The target is a HicB-like antitoxin domain-containing protein from Ligilactobacillus.

Target sequence: MSDAAISFPVKITKPKDEDEPYVVYFPDFDEYLYAESFSDSFVQAQEFLKEHLLDDDLPEPSEVLPFAKEGQFTSFVTVPKALVD

Starting antibody Fv, with VH and VL each numbered sequentially: VH: QVQLVQSGAEVKKPGSSVKVSCKASGYTFTILGISWVRQAPGQGLEYLGYISFFNGKANYNDKFKGRVTITADKSTSTAYMELSSLRSEDTAVYYCARLARDEVTTTIDVWGQGTMVTVSS VL: DVVMTQSPLSLPVTLGQPASISCRSSQSLVNSDGDTLLYWFQQRPGQSPRRLIYKASNRDSGVPDRFSGSGSGTDFTLKISRVEAEDVGVYYCMQGIDSIFTFGQGTKLEIK

In silico complex, binder last:
């Protein structure tokens, strides 16, 4: 079984207040998730992708990062693609 | 997908308390917290308050004069709403709803099935 | 408290005709980032509410494009371009500017 990988862009927004979460946005899914830290943002993003790889309606990954303003960070998040079928 | 499943219907006497649960299923990091809304028979929607799963803080509608308590168990993704000193006018369907936010704004979107609470003497 | 006022409270409509529901807030719903924190919910008979519109004009996923929201500041409108049988129910506006959300009284849409 190959170790083929799939990548999706994300935008991570740093909270203004310390007791609020980091917000992780997946443009291709139009979904928001929450993390405790910048590094946790990547952990949660990977877990989100792993959970959705089996979905019938998995969106096509964008090849371009979304626009980021001050306080935001963008990156591609990569997970191993499981063979389904 | 996120689903909110609430505990079953309750019949209570005036002066007692009720505690309704709301368990979230799905990826828990898409759930910032849980809001509670009620609807008396044939009436509109009334917001009770919310709790954040992230910081454990609850916020309440002052109308209930401290009779409502909202708590959460983050490890089971479950929120609870307790209403004390029940009156007949507290007879309503109690809904939970997902508290969620984008980069800057917080709102509600996904609703539970509702829990009927009947208060009768 | 932010007061939300809907009109009409009862809206009988002929199938296939447009419907329009008004919502007014006692204060501006625009936050410091320029977002308008007004939301529309539909409650079909015997069901939980379902969100239709977020931030005044954005349709949620799966909401038919015959539904549209508009307005700014304190005056808002939900429109249904062609009413269908499944649109029967009660429609609520909600403000999200305050930490305690408040709803309009509801507008009951019925087929004539």
């Amino acid at each position: 079984m190959s170790d083929a990988a799939i990548s999706f862009p994300v935008k991570i927004t740093k909270p203004k207040d310390e007791d609020e979460p980091y917000v992780v946005y997946f443009p291709d899914f139009d979904e928001y998730l929450y993390a405790e830290s910048f590094s946790d943002s990547f952990v949660q993003a990977q877990e989100f992708l792993k959970e959705h790889l089996l979905d019938d309606d998995l969106p096509e990954p964008s090849e371009v990062l979304p626009f980021a303003k001050e306080g935001q960070f963008t990156s591609f998040v990569t997970v191993p693609k499981a063979l389904v079928d | 997908q996120v689903q909110l499943v609430q505990s079953g219907a309750e019949v209570k006497k005036p002066g007692s308390s009720v505690k309704v649960s709301c368990k979230a299923s799905g990826y828990t990091f898409t759930i910032l917290g849980i809001s509670w809304v009620r609807q008396a028979p044939g009436q509109g929607l009334e917001y009770l308050g919310y709790i954040s799963f992230f910081n454990g803080k609850a916020n309440y509608n002052d109308k209930f004069k401290g009779r409502v308590t909202i708590t959460a168990d983050k490890s089971t993704s479950t929120a609870y709403m307790e209403l004390s000193s029940l009156r007949s006018e507290d007879t309503a369907v109690y809904y939970c709803a997902r508290l969620a936010r984008d980069e800057v704004t917080t709102t509600i979107d996904v609703w539970g099935q509702g829990t009927m609470v009947t208060v009768s003497s | 408290d932010v007061v939300m006022t809907q009109s009409p409270l009862s809206l009988p409509v002929t199938l296939g005709q447009p419907a329009s529901i008004s919502c007014r807030s006692s204060q501006s719903l625009v936050n410091s980032d320029g977002d308008t924190l007004l939301y529309w919910f539909q409650q079909r008979p015997g069901q939980s509410p379902r969100r239709l519109i977020y931030k005044a004009s954005n349709r949620d996923s799966g909401v038919p494009d015959r539904f549209s929201g508009s307005g700014s500041g304190t005056d808002f409108t939900l429109k249904i371009s062609r009413v269908e049988a499944e649109d029967v129910g009660v429609y609520y506006c909600m403000q999200g500017i305050d930490s305690i959300f408040t709803f309009g009284q509801g507008t009951k849409l019925e087929i004539k």

All structures here, and all verdicts on whether a change strengthens, weakens or preserves binding, come from computation rather than measurement.

## Trial 1: VL 37

What happens on changing VL leucine 37 to alanine in CDR-L1?

The substitution is predicted to be neutral. Neither side chain makes a lasting contact with the target, so shortening this one probably removes nothing the interface uses. The starting design remains the parent, the best design so far and the basis for the next trial.

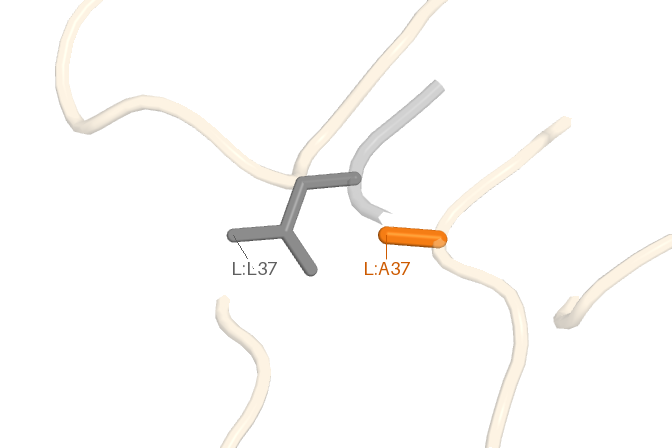
VL leucine 37 to alanine, with the old side chain gray and the new one orange; target residues, blue in close-ups, are too distant to appear here. Each close-up shows one of several predicted models, with close polar atoms joined by dashes; the text goes by what most predictions agree on, which may be fewer bonds.

## Trial 2: VH 29

How does changing VH phenylalanine 29 to proline in CDR-H1 affect the design?

It gives a better predicted binder, which becomes the parent. Phenylalanine rests against target Leu33 and Gln44 and forms a backbone-to-backbone hydrogen bond with target Tyr34. Proline keeps all but the Gln44 contact. No new contact explains the gain, though proline's restricted backbone may help shape the loop.

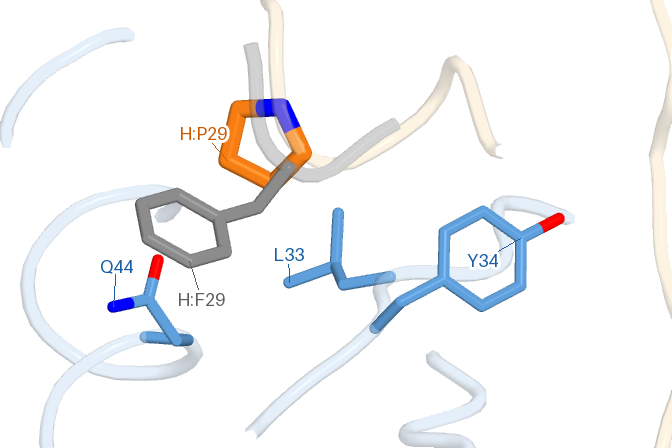
VH phenylalanine 29 to proline, beside target Leu33, Tyr34 and Gln44.

## Trial 3: VH 27 and 32

What follows from changing VH tyrosine 27 to tryptophan and VH leucine 32 to aspartate, both in CDR-H1?

The pair is predicted to be deleterious and is dropped. Tryptophan reaches target Glu47 but gives up tyrosine's contact with target His52 and its hydrogen bond to the backbone of target Phe48. Aspartate loses leucine's contact with target Pro21 and sets a charge against target Tyr34. Either substitution could be responsible.

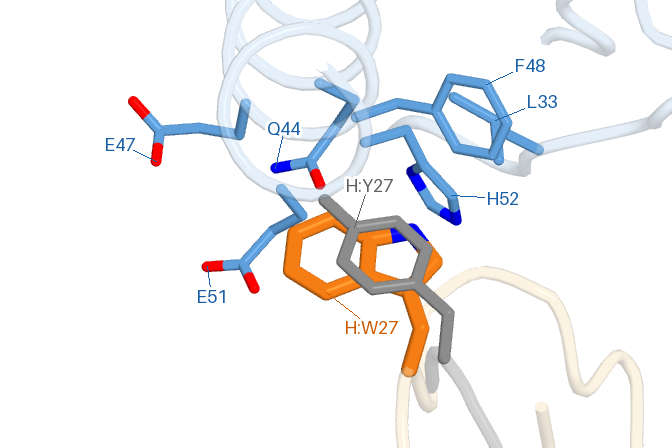
VH tyrosine 27 to tryptophan, with target residues including Glu47, Phe48, Glu51 and His52.

## Trial 4: VH 100 and VL 32

How does the design respond to VH alanine 100 to leucine in CDR-H3, together with VL serine 32 to aspartate in CDR-L1?

It is a better predicted binder, and both substitutions carry forward. Alanine only grazes target Tyr34, while leucine also brushes target Tyr32. The VL aspartate loses serine's faint contact with target Lys16. Elsewhere, VH Phe54 meets target Ala35 and VH Glu103 gains a hydrogen bond to target Gln72, so the benefit may be indirect. Neither substitution can be credited alone.

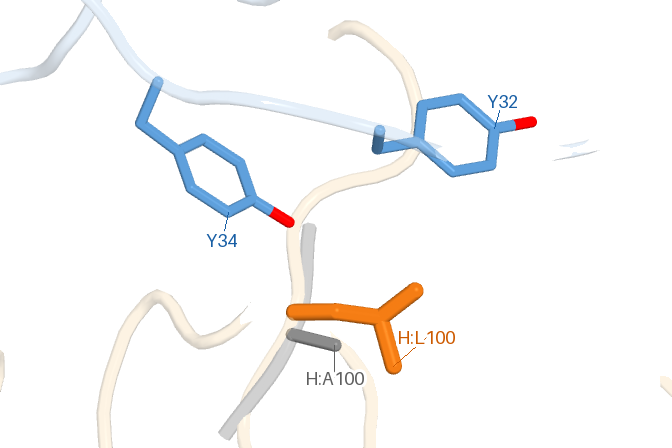
VH alanine 100 to leucine, near target Tyr32 and Tyr34.

## Trial 5: VH 30, 32 and 102

What is the combined effect in VH of threonine 30 to methionine, leucine 32 to isoleucine and aspartate 102 to tyrosine?

The result is a far poorer predicted binder, so the parent stays. Methionine lies against target Glu31, Leu33 and Phe48, whereas threonine makes only glancing contacts. Isoleucine still meets target Pro21 and Tyr34, and the CDR-H3 tyrosine still meets target Tyr32. VH Phe54 loses target Ala35, but the contacts neither explain so large a drop nor single out its source.

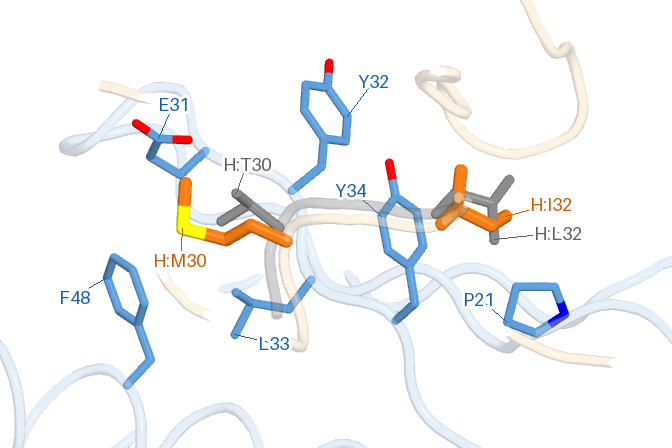
VH threonine 30 to methionine and leucine 32 to isoleucine, with target residues including Pro21, Glu31, Tyr34 and Phe48.

## Trial 6: VH 32

What does VH leucine 32 to phenylalanine do on its own?

It is predicted to be deleterious, and leucine stays. Both side chains touch target Pro21 and Tyr34, but the surroundings shift: VH Phe54 leaves target Asp19, Glu20 and Ala35 and meets Tyr34 instead. The larger ring may displace the neighbouring CDR-H2, at a cost that a new contact between VH Asn55 and target Asp19 does not repay.

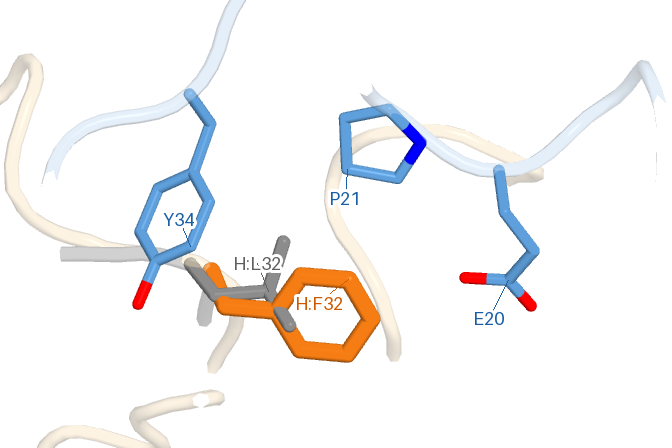
VH leucine 32 to phenylalanine, beside target Glu20, Pro21 and Tyr34.

## Trial 7: VH 29, 30 and 100

Suppose VH takes proline 29 to methionine, threonine 30 to asparagine and leucine 100 to tyrosine: what results?

The set is predicted to be strongly deleterious and is discarded. Replacing light contacts, methionine settles against target Glu47 and Phe48, and asparagine hydrogen-bonds to target Glu31. The new tyrosine merely skims target Tyr34. Meanwhile, VH Tyr27 loses its hydrogen bond to target Phe48 and its contact with target Glu51. The new contacts may come at the expense of existing ones, though no substitution is isolated.

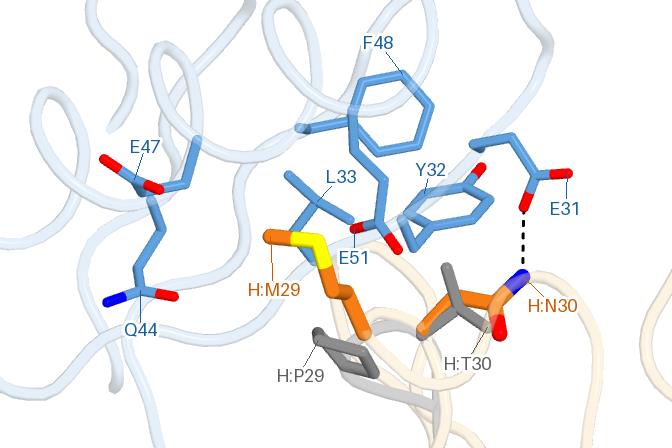
VH proline 29 to methionine and threonine 30 to asparagine, with target residues including Glu31, Glu47, Phe48 and Glu51.

## Trial 8: VH 30 and 101

How do VH threonine 30 to serine and VH arginine 101 to glutamate fare together?

They make a much poorer predicted binder, and neither is kept. Serine preserves threonine's light contacts with target Glu31 through Tyr34. In CDR-H3, glutamate retains the contact with target Val23 and the backbone hydrogen bond to target Tyr34, but arginine's salt bridge with target Glu20 gives way to neighbouring negative charges. That repulsion is the likeliest cause, although serine may contribute.

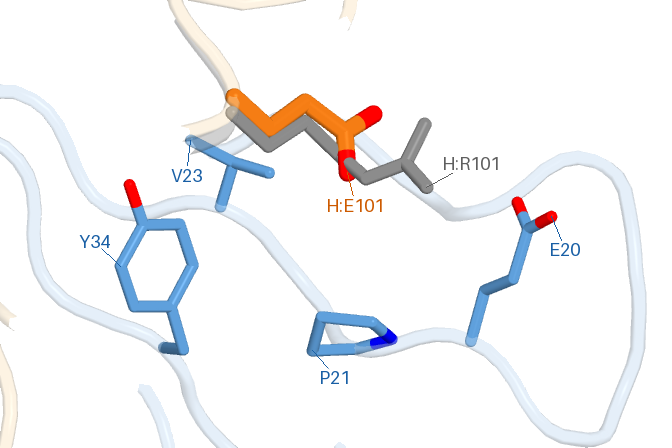
VH arginine 101 to glutamate, near target Glu20, Pro21, Val23 and Tyr34.

## Trial 9: VH 31, 100 and 104

What comes of the VH substitutions isoleucine 31 to valine, leucine 100 to glutamate and valine 104 to threonine?

This design is a poorer predicted binder, leaving the parent unchanged. VH position 31 grazes target Tyr34 either way. Glutamate loses leucine's slight contact with target Tyr32, and threonine trades valine's packing against target Lys16 for a brush with target Lys69. VH Glu103 also loses its hydrogen bond to target Gln72. Several small losses around CDR-H3 may add up.

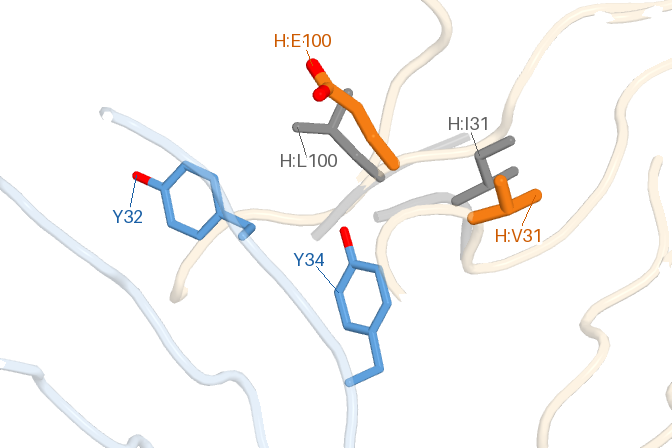
VH leucine 100 to glutamate and isoleucine 31 to valine, near target Tyr32 and Tyr34.

## Trial 10: VH 27 and 101

What if VH tyrosine 27 to arginine is paired with VH arginine 101 to glycine?

The combination is predicted to be deleterious and is set aside. The new arginine forms a salt bridge with target Glu51 and a hydrogen bond to target His52, but lacks tyrosine's contacts with target Leu33 and Phe48. Glycine keeps the backbone hydrogen bond to target Tyr34 while losing target Glu20 and Val23. VH Leu32 also parts from target Pro21. The lost packing may outweigh the polar gains.

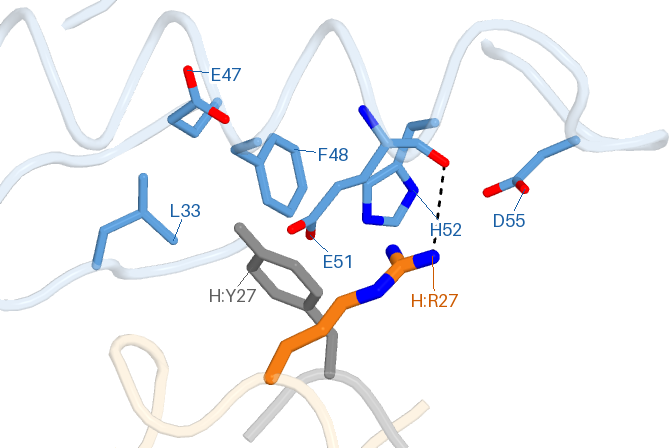
VH tyrosine 27 to arginine, with target residues including Leu33, Phe48, Glu51 and His52.

## Trial 11: VH 54

What is the effect of VH phenylalanine 54 to valine in CDR-H2?

The variant is a poorer predicted binder, so phenylalanine remains. Its ring spans target Asp19, Glu20, Pro21, Ala35 and Glu36, of which valine reaches only Pro21 and Glu36. A small branched side chain seems unable to cover this broad, mostly loop-formed surface.

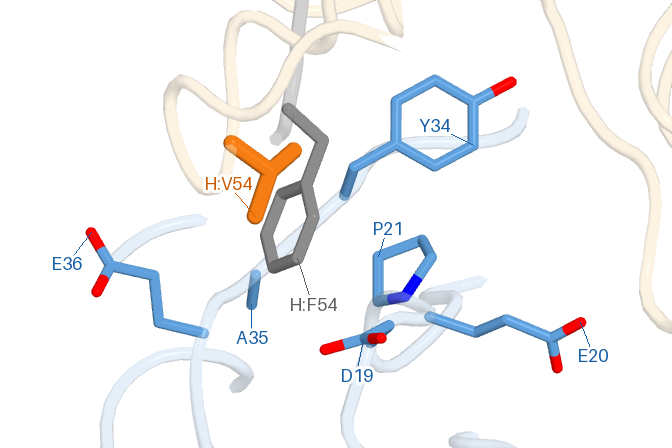
VH phenylalanine 54 to valine, with target residues including Asp19, Glu20, Pro21, Ala35 and Glu36.

## Trial 12: VH 29

How does VH proline 29 to arginine compare with the parent?

It is predicted to be beneficial and is adopted. In the parent, proline only skims target Tyr32, Leu33 and Tyr34. Arginine extends to the target helix, hydrogen-bonding to Gln44, lying along Glu47 and Phe48, and forming a salt bridge with Glu51. Its length and positive charge appear well suited to this acidic face. VH Arg98 also gains a salt bridge with target Glu31, although VH Tyr27 loses its hydrogen bond to target Phe48.

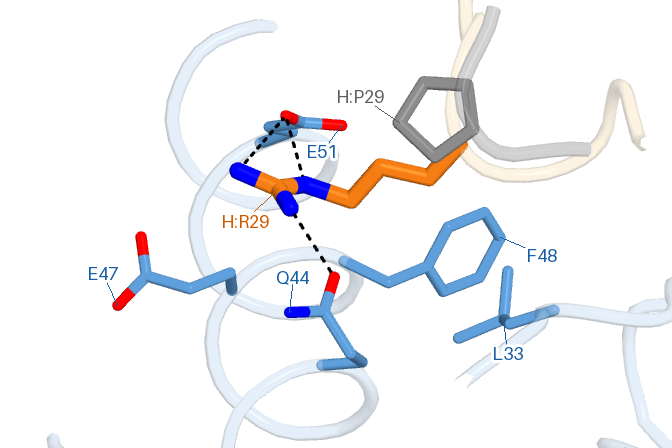
VH proline 29 to arginine, beside target Leu33, Gln44, Glu47, Phe48 and Glu51.

## Trial 13: VH 103

What happens with VH glutamate 103 to tyrosine in CDR-H3?

A poorer predicted binder results, and the parent stands. Glutamate forms a salt bridge with target Lys11, touches target Thr13 and hydrogen-bonds to target Gln72. Tyrosine rests against the latter two but makes neither polar interaction, suggesting that a carboxylate serves this site better than added bulk.

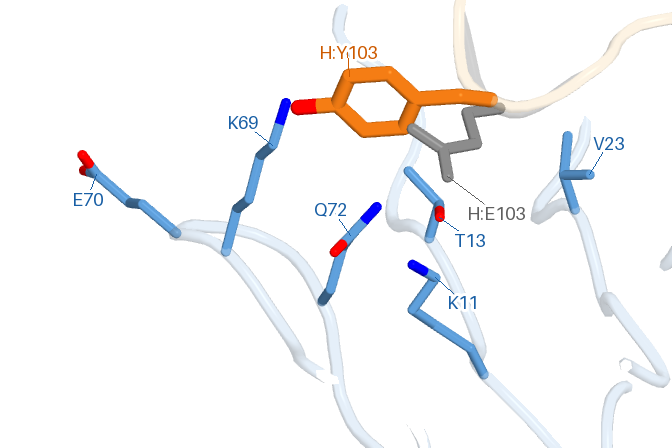
VH glutamate 103 to tyrosine, with target residues including Lys11, Thr13 and Gln72.

## Trial 14: VH 101, VH 107 and VL 98

What do VH arginine 101 to asparagine, VH threonine 107 to serine and VL aspartate 98 to glutamine do together?

They are predicted to be beneficial, and all enter the parent. Asparagine gives up the salt bridge with target Glu20 and the contact with target Pro21, yet still meets target Val23 and Tyr34 and keeps the backbone hydrogen bond. The other sites, in CDR-H3 and CDR-L3, have no persistent target contact before or after.

Elsewhere, VH Gln1 gains a hydrogen bond to target Asp57 and VH Phe54 regains target Ala35, while VH Glu103 exchanges its bond to target Gln72 for contact with target Val23. The salt bridge appears dispensable here, but the gain cannot be assigned to one substitution.

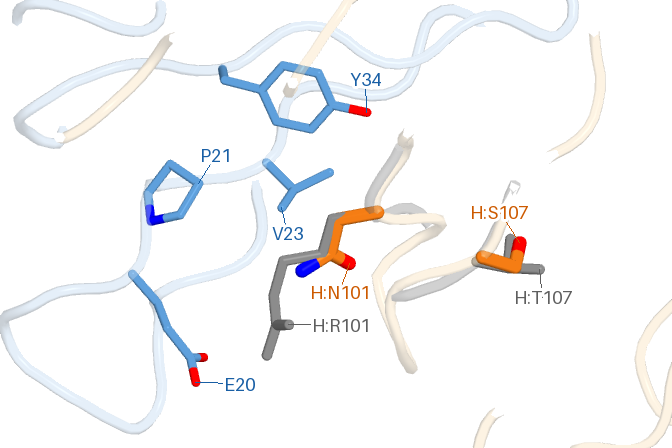
VH arginine 101 to asparagine and threonine 107 to serine, with target Glu20, Pro21, Val23 and Tyr34.

## Trial 15: VH 32

How does the design take VH leucine 32 to methionine?

The substitution is predicted to be strongly deleterious and is not kept. Both residues lie against target Tyr34. VH Gln1 loses its bond to target Asp57 and VH Tyr27 loses target Phe29 and Glu31, while VH Arg29 and Phe54 gain contacts. Flexible methionine may seat the loop differently, but these mixed changes do not account for the size of the drop.

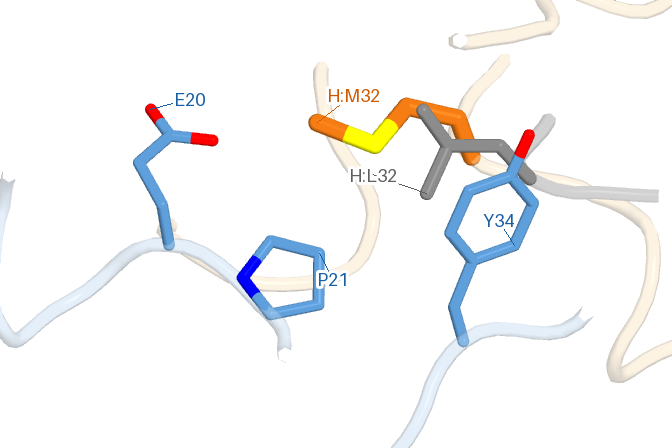
VH leucine 32 to methionine, beside target Glu20, Pro21 and Tyr34.

## What the predictions favor

The best design is that of trial 14, a far better predicted binder than the start, with a confidently modelled interface. It carries VH Arg29, Leu100, Asn101 and Ser107, plus VL Asp32 and Gln98.

Final sequence: VH: QVQLVQSGAEVKKPGSSVKVSCKASGYTRTILGISWVRQAPGQGLEYLGYISFFNGKANYNDKFKGRVTITADKSTSTAYMELSSLRSEDTAVYYCARLLNDEVTTSIDVWGQGTMVTVSS VL: DVVMTQSPLSLPVTLGQPASISCRSSQSLVNDDGDTLLYWFQQRPGQSPRRLIYKASNRDSGVPDRFSGSGSGTDFTLKISRVEAEDVGVYYCMQGIQSIFTFGQGTKLEIK

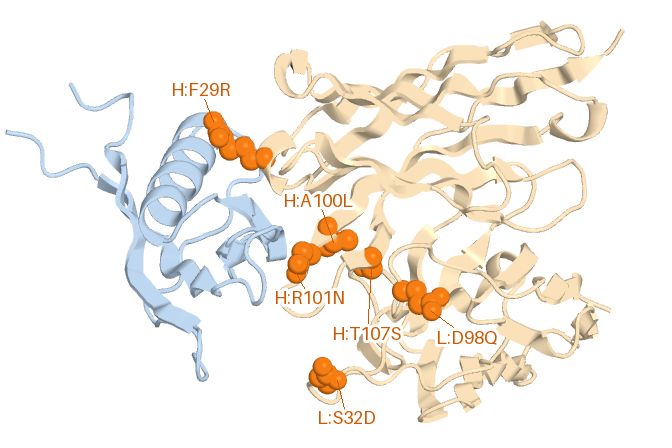
The final complex, with the target pale blue, the binder pale orange and side chains that differ from the start as orange spheres.

The predictions favor an interface carried mainly by VH. Against the target helix, they prefer a long, positive arginine at VH 29, with tyrosine retained at VH 27. Around target Pro21 and Tyr34, they favor leucine at VH 32 and a broad aromatic ring at VH 54. At VH 101, neutral asparagine suffices to touch target Val23 and keep the backbone bond to target Tyr34, while VH Thr30, Leu100 and Asp102 gather around target Tyr32. Glutamate is preferred at VH 103, opposite target Lys11. Modelled salt bridges also join VH Arg98 to target Glu31 and VL Asp33 to target Lys16, though no trial tests them.

The predictions argue against phenylalanine or methionine at VH 32, shrinking VH 54 to valine, and trading the VH 103 charge for tyrosine. Less certainly, since the evidence comes from combined substitutions, they disfavor replacing VH Tyr27 or placing an acid at VH 32, 100 or 101, especially beside target Glu20.